# Designing a minibinder against FliT

The target is the flagellar protein FliT from Bacillales.

Target sequence: MVFEMDGIVEEMLQLTIQLEQEVMQSDSDPDKWLLYLDEREKMMRKIDTLISAGSPLSDANKISLAQIHDINQRIMPIISNRMQAVQKKLTEIQRSKTAMNTYHDAGPNAFGAFFDSKK

Starting binder: MSRESEYERLFREFRRRIRDHDGSPTPEEKREARKFIRIMRSLLLFTTPDGDDFERFRRYLRRRR

A model of the two together, with the target as the first chain:
């Protein structure tokens, strides 16, 4: 019956709406984002199973998937900025570990000279 | 050039820097990076504007099982 597909696609849309609401909150926790995305992936696996068994997406289902696409486009810049902040934090931790392990064997300021060089 | 191509490039750079990290990341650092790898993969499946977004996603799901 086609109503099973409709329910799954509706759940995906609701999960994506909730994800957007969470992502827009200040100091939102990526663990919460993953909870929504993990549930959404379960729905996507159910859809894949139904399509493989011969149940196609309806035009209404495709409209809902397009709404999910639009929401993903709206939140991508925010999530990408948070990803880049994680990348920067890892670089800062690497520098801190290097500075903490710097002995007076090599001289007083090798750290700064290397990073200030430009091609 | 599409905007999804820009985010795919940023994600590829993120993965490269995590892989090439010299200081052996702590378990906490690894966990944080893996969260964003999963998040970005899920979002990038839906950032293409063409009509085959779902087929790209189905191929992704089959590779992950």
């Amino acid at each position: 019956m086609v109503f099973e597909m409709d329910g799954i696609v509706e759940e995906m849309l609701q999960l994506t709406i909730q994800l957007e609401q969470e992502v827009m909150q200040s100091d939102s926790d990526p663990d919460k984002w993953l909870l929504y995305l993990d549930e959404r992936e379960k729905m996507m696996r159910k859809i894949d199973t139904l399509i493989s068994a011969g149940s196609p997406l309806s035009d209404a289902n495709k409209i809902s998937l397009a709404q999910i696409h639009d929401i993903n486009q709206r939140i991508m810049p925010i999530i990408s900025n948070r990803m880049q902040a994680v990348q920067k934090k890892l670089t800062e931790i690497q520098r801190s570990k290097t500075a903490m392990n710097t002995y007076h064997d090599a001289g007083p300021n090798a750290f700064g000279a290397f990073f200030d060089s430009k091609k | 050039m599409s905007r999804e191509s820009e985010y795919e490039r940023l994600f590829r750079e993120f993965r490269r820097r995590i892989r090439d990290h010299d200081g052996s990341p702590t378990p906490e650092e690894k966990r944080e990076a893996r969260k964003f790898i999963r998040i970005m993969r899920s979002l990038l499946l839906f950032t293409t504007p063409d009509g085959d977004d779902f087929e790209r996603f189905r191929r992704y799901l089959r590779r992950r099982r």

Every structure and every effect on binding described here is computed, not measured.

## The binder's helices, long loop and tail

Step 1. Does changing the binder's P to D at position 49 and R to E at position 65 push predicted affinity up or down?

Result: Neither direction, it seems, so the starting binder remains the working design. In the long loop, P49 only grazes target H69, and D49 has no lasting partner. Neither residue at the tail position holds on to the target, which may be why the new charges are tolerated.

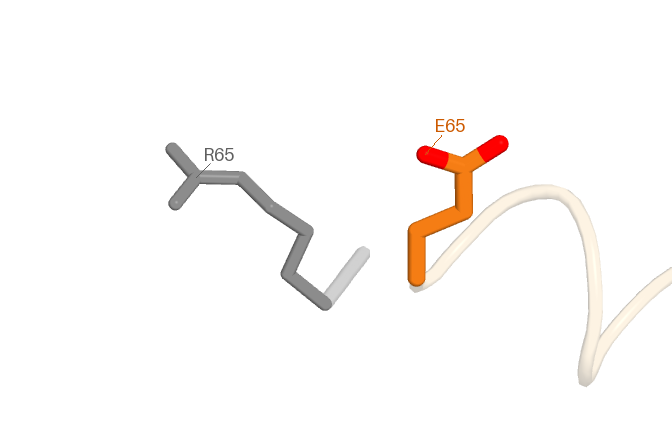
R to E at position 65, with the old binder overlaid on the new pose, the old side chain gray and the new orange; target residues, otherwise blue, are too distant to appear. Here and below, any dashes link polar atoms that lie close in one sampled model; the text counts only contacts that most of the models share.

Step 2. If L to K at position 44 and R to V at position 65 were adopted, would they be worth keeping?

Result: No, predicted binding declines sharply. L44 on helix 2 rests against target M76, a contact that lysine loses, while V65 merely brushes target R45. A charge probably suits this oily spot poorly, though the two changes are not tested separately.

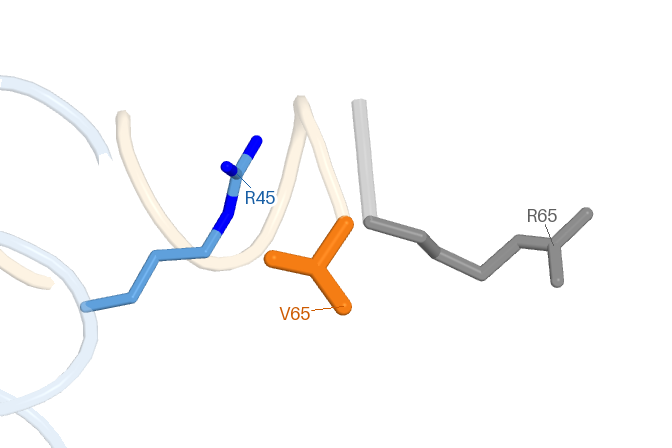
R to V at position 65, beside target R45.

Step 3. Is L to F at position 61 predicted to strengthen or weaken binding?

Result: Neither; predicted binding stays about the same. On helix 3, leucine lies against target E41, M44 and R45. Phenylalanine keeps the latter two and trades E41 for D48, suggesting room for either hydrophobic shape.

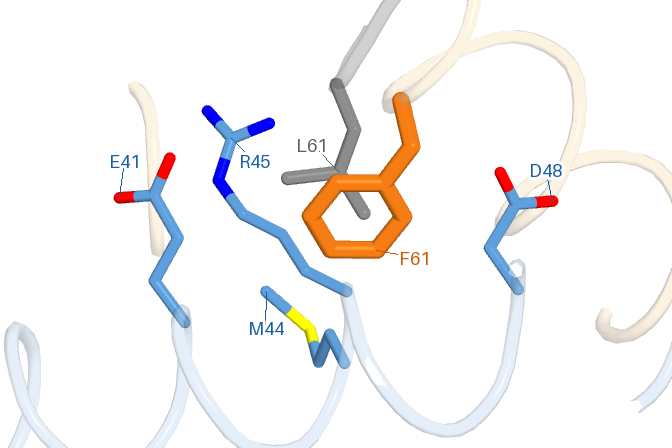
L to F at position 61, with target E41, M44, R45 and D48.

Step 4. How would Y to Q at position 7 and F to I at position 36 change engagement with the target?

Result: They greatly weaken modelled engagement. On helix 1, Q7 keeps target M76 and hydrogen-bonds to S80 but loses P77. On helix 2, F36 spans target P30, W33, R82, M83 and V86, whereas isoleucine reaches only M83. Losing either broad aromatic ring could be responsible.

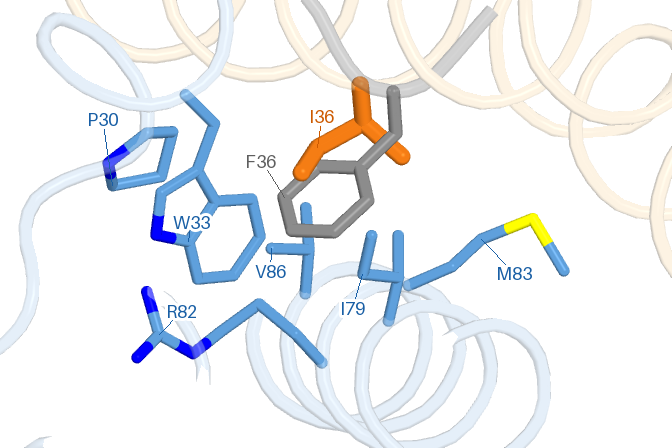
F to I at position 36, among target P30, W33, I79, R82, M83 and V86.

Step 5. Which way do L to H at position 44 and D to I at position 53 push predicted affinity?

Result: Far down. H44 only skims target M76, where leucine sits snugly, and binder M40 loses M76 too. In the loop, I53 gives up aspartate's hydrogen bond to target H69 for a faint contact with target M44. Either change may account for the decline.

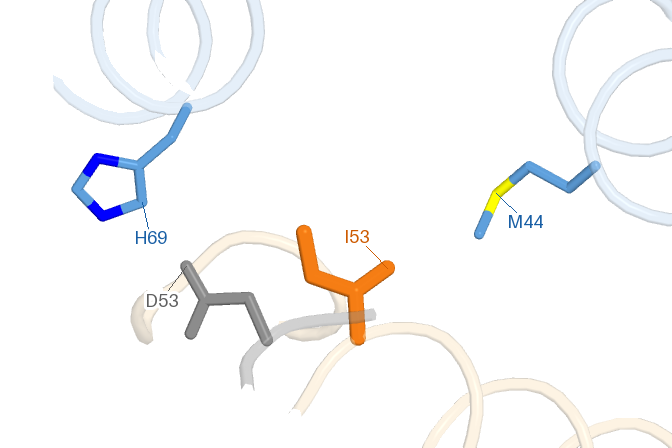
D to I at position 53, with target M44 and H69.

## Helix 1 and the connecting loops

Step 6. Would Y to F at position 7 be worth keeping?

Result: No, computed binding declines. Tyrosine covers target M76, P77 and S80, while phenylalanine retains only M76, and binder M40 again slips off that methionine. The side chains differ by just a hydroxyl, which appears to extend the ring's reach or help position it.

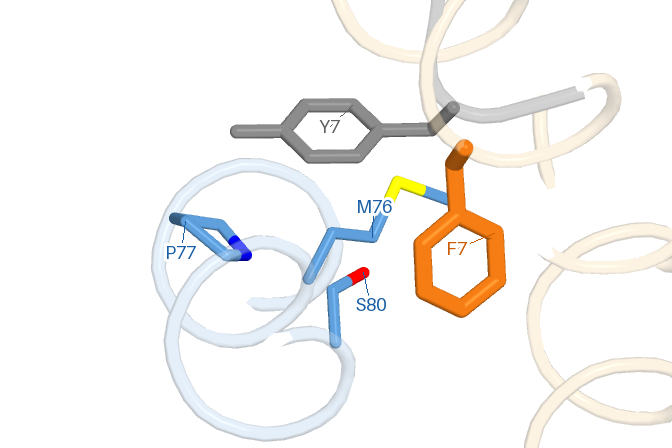
Y to F at position 7, with target M76, P77 and S80.

Step 7. Is F to L at position 11 expected to strengthen or weaken binding?

Result: It is expected to weaken it. Both residues only graze target M83, so direct contacts do not explain the loss. Binder L43 loses target I79 and binder F46 loses target N72, hinting that the ring supports the binder's shape from helix 1.

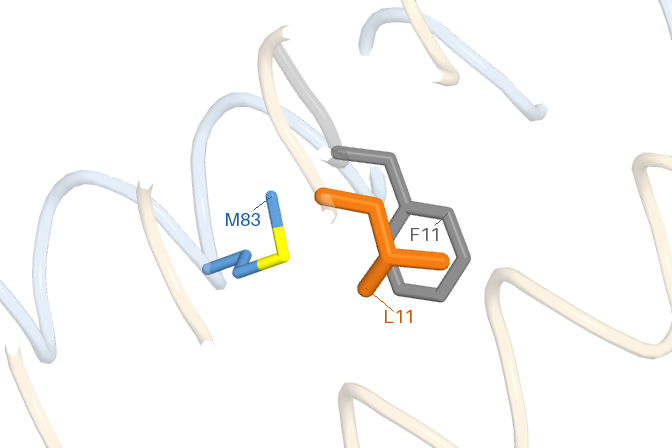
F to L at position 11, near target M83.

Step 8. What would P to M at position 25 and D to P at position 52 do to engagement?

Result: They strengthen predicted engagement, and both enter the working design. Neither old loop residue has a stable partner, but M25 now lies against target L90 and P52 against target H69. Nearby, binder F46 leaves target R40 and N72 and loses its backbone hydrogen bond to H69, resting against L65 and H69 instead. Added nonpolar contact plausibly helps, though neither change can take sole credit.

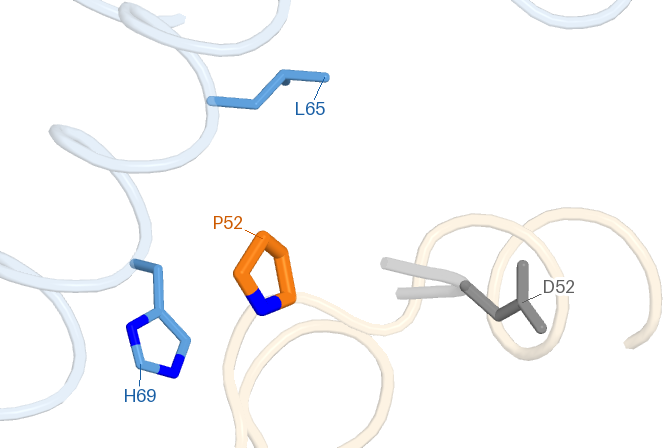
D to P at position 52, with target L65 and H69 and the old binder overlaid on the new pose.

Step 9. Does F to Q at position 11 move predicted affinity up or down?

Result: Down, by a wide margin. Glutamine, like phenylalanine, hardly meets target M83, and binder L43 again loses target I79. Together with step 7, this suggests that position 11 needs hydrophobic bulk to brace the binding surface.

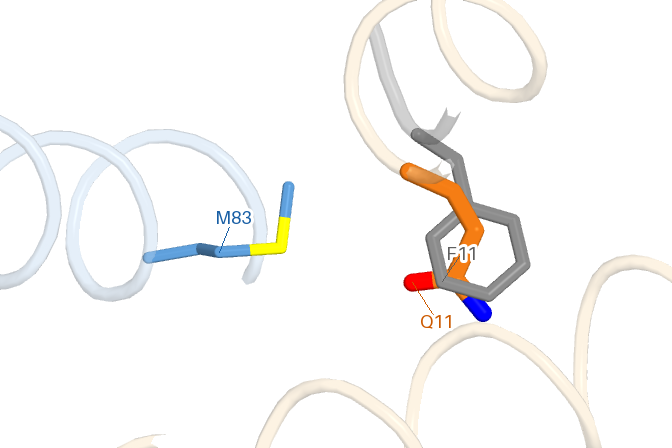
F to Q at position 11, near target M83.

Step 10. If F to I at position 14 and M to G at position 40 were adopted, would they be worth keeping?

Result: No, modelled binding falls steeply. On helix 1, I14 keeps target M83 and Q87 but loses V86. G40 has no side chain to replace methionine's contacts with target M76 and M83, and glycine may also loosen helix 2. Each change's share is unknown.

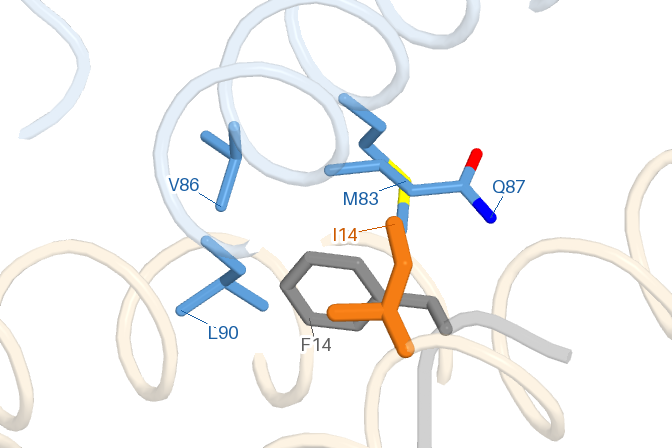
F to I at position 14, with target M83, V86, Q87 and L90.

Step 11. Are R to F at position 17 and H to N at position 21 predicted to strengthen or weaken binding?

Result: Neither; predicted binding holds about level. F17 replaces arginine's hydrogen bond to target T91 with packing against L90 and T91, while keeping Q87. N21 loses histidine's contact with target L90 and scarcely reaches Q94. Gains and losses at this end of helix 1 may cancel.

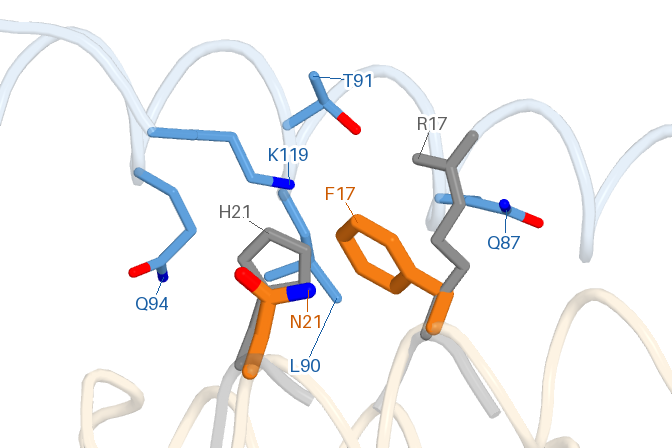
R to F at position 17 and H to N at position 21, with target Q87, L90, T91 and Q94.

Step 12. How would F to M at position 14 change engagement?

Result: It severely weakens computed engagement. The binder shifts, taking position 14 from target M83, V86 and Q87 to L90, Q94 and F111. Binder Y7 also leaves target M76, P77 and S80. As step 10 hints too, the rigid ring may seat helix 1 in a way that other hydrophobic side chains do not.

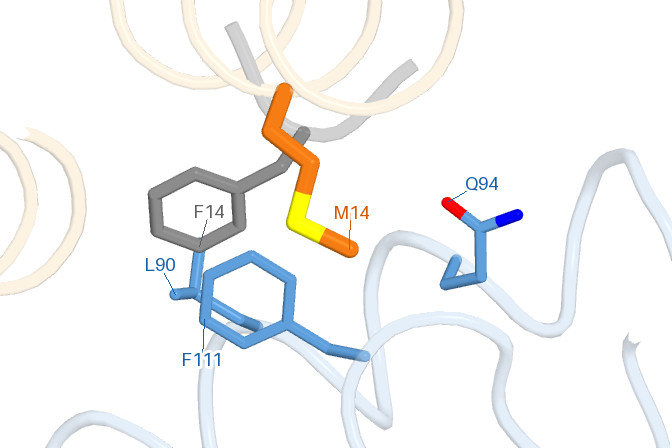
F to M at position 14, with target L90, Q94 and F111 and the old binder overlaid on the new pose.

## Helix 3, the long loop and the start of helix 1

Step 13. Does F to L at position 54 push predicted affinity up or down?

Result: Up, and L54 joins the working design. Phenylalanine on helix 3 contacts target L57, whereas leucine lies against target D48. Binder L43 gains a backbone hydrogen bond to target N72, and binder L45 meets target M44, although some loop contacts with target L65 and H69 go. The smaller side chain may let the whole region settle better.

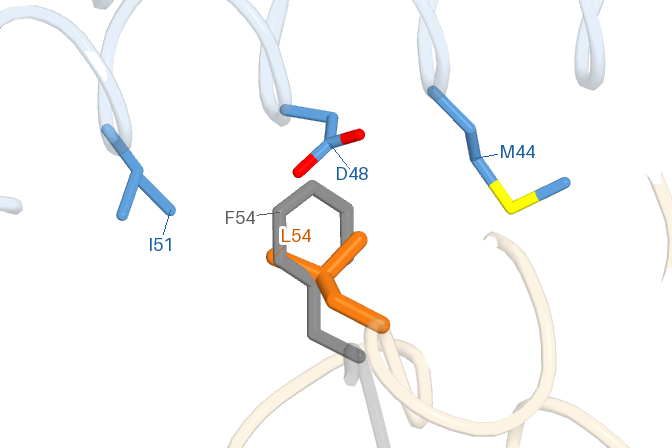
F to L at position 54, with target M44, D48 and I51 and the old binder overlaid on the new pose.

Step 14. Would L to F at position 61 be worth keeping in this working design?

Result: Not especially; predicted binding barely changes. L61 now only skims target E41 and R45, and phenylalanine makes firmer contact with E41. Other contacts come and go, and as in step 3 the larger ring brings no apparent advantage.

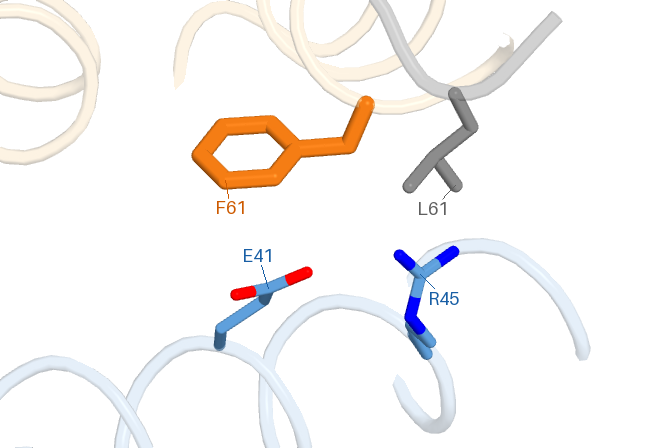
L to F at position 61, with target E41 and R45.

Step 15. Are R to V at position 3 and T to S at position 47 expected to strengthen or weaken binding?

Result: Neither; expected binding is much the same. Position 3 has no lasting target contact either way. S47 loses threonine's backbone hydrogen bond to target H69, but neighbouring binder T48 gains one, which may compensate.

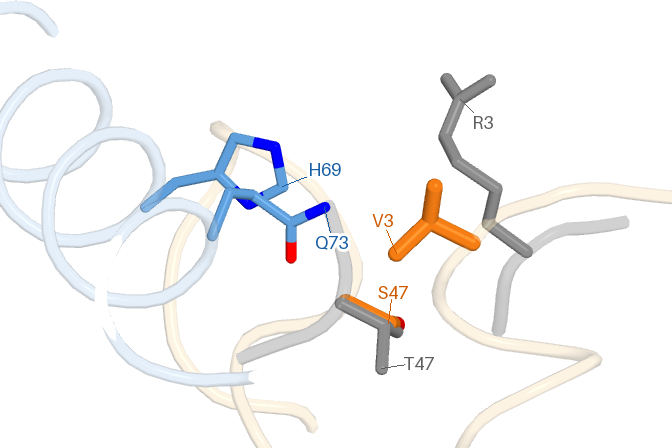
T to S at position 47 and R to V at position 3, with target H69 and Q73.

Step 16. How would E to R at position 6 and L to F at position 54 alter engagement?

Result: They weaken predicted engagement. Position 6 holds no target residue before or after. F54 moves from target D48 to L57 and L65, while binder L43 and F46 both lose target N72. The reversal of step 13 is the likelier cause, though an effect of R6 cannot be excluded.

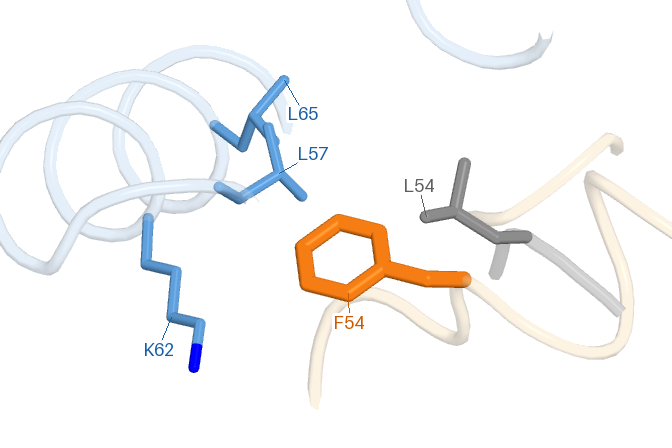
L to F at position 54, with target L57, K62 and L65 and the old binder overlaid on the new pose.

Step 17. Does R to V at position 3, alone, raise or lower predicted affinity?

Result: Neither, it seems. Neither side chain settles against the target, so this early part of helix 1 probably contributes little to the interface.

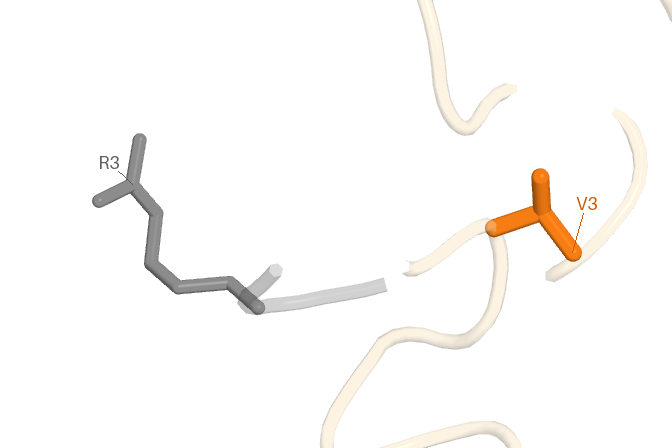
R to V at position 3, with the old binder overlaid on the new pose and no target residue near enough to draw.

Step 18. If F to W at position 57 were adopted, would it be worth keeping?

Result: No, modelled binding declines. On helix 3, phenylalanine fits against target E41, M44 and R45. Tryptophan keeps M44 and reaches I47 but loses the other two, and binder L43 loses its hydrogen bond to target N72. The bulkier ring may disturb how the binder sits.

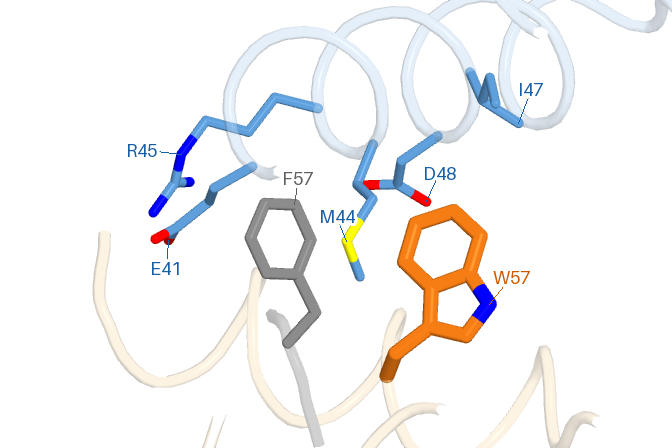
F to W at position 57, with target E41, M44, R45, I47 and D48.

Step 19. Are R to V at position 3 and L to D at position 10 predicted to strengthen or weaken binding?

Result: Neither; predicted binding stays about the same, and the working design is unchanged. V3 still has no partner, while D10 turns leucine's packing against target Q84 into a hydrogen bond. This polar neighbour seems to accept either kind of contact.

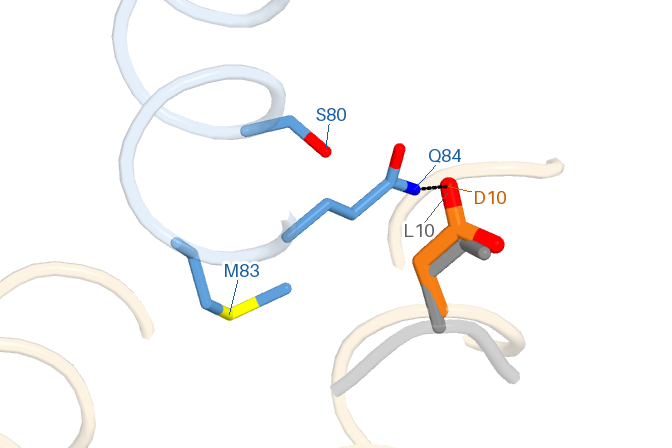
L to D at position 10, with target S80, M83 and Q84.

## The whole interface

The best design carries P to M at position 25, D to P at position 52 and F to L at position 54. It is predicted to bind far better than the starting binder, with a confidently modelled interface.

Final binder: MSRESEYERLFREFRRRIRDHDGSMTPEEKREARKFIRIMRSLLLFTTPDGPDLERFRRYLRRRR

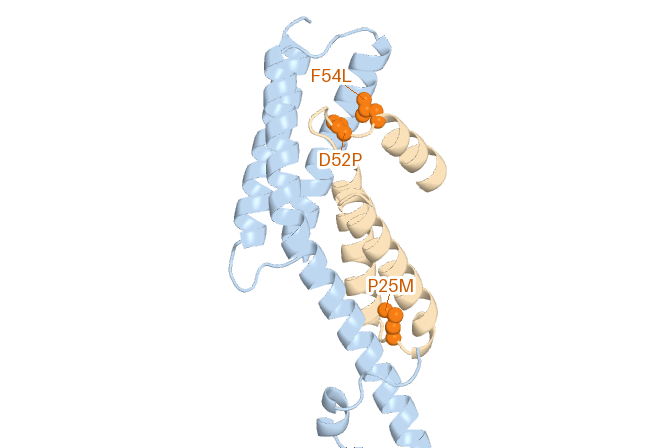
The final complex, with the target pale blue, the binder pale orange and the side chains that differ from the start as orange spheres.

The predictions favor an aromatic and hydrophobic face against the target stretch from M76 to L90. On the binder, that means tyrosine at 7, phenylalanine at 14 and, apparently as support, phenylalanine at 11. Binder F36, M40 and L44 also look worth preserving, though that evidence comes from paired changes. Binder I39, L43 and F46 extend the nonpolar surface, and K35, R38, R58 and R64 form salt bridges with target D31, D38, D48 and E41 respectively, but no step tests them.

In the binder's loops, the predictions favor M25 and P52 together. On helix 3 they favor moderate size: leucine over phenylalanine at 54, and phenylalanine over tryptophan at 57. Positions 3, 10 and 61 tolerate the alternatives tried. They argue against replacing the aromatic residues of helix 1 and, less certainly, against trimming the hydrophobic side chains of helix 2 or placing a polar residue at binder position 44.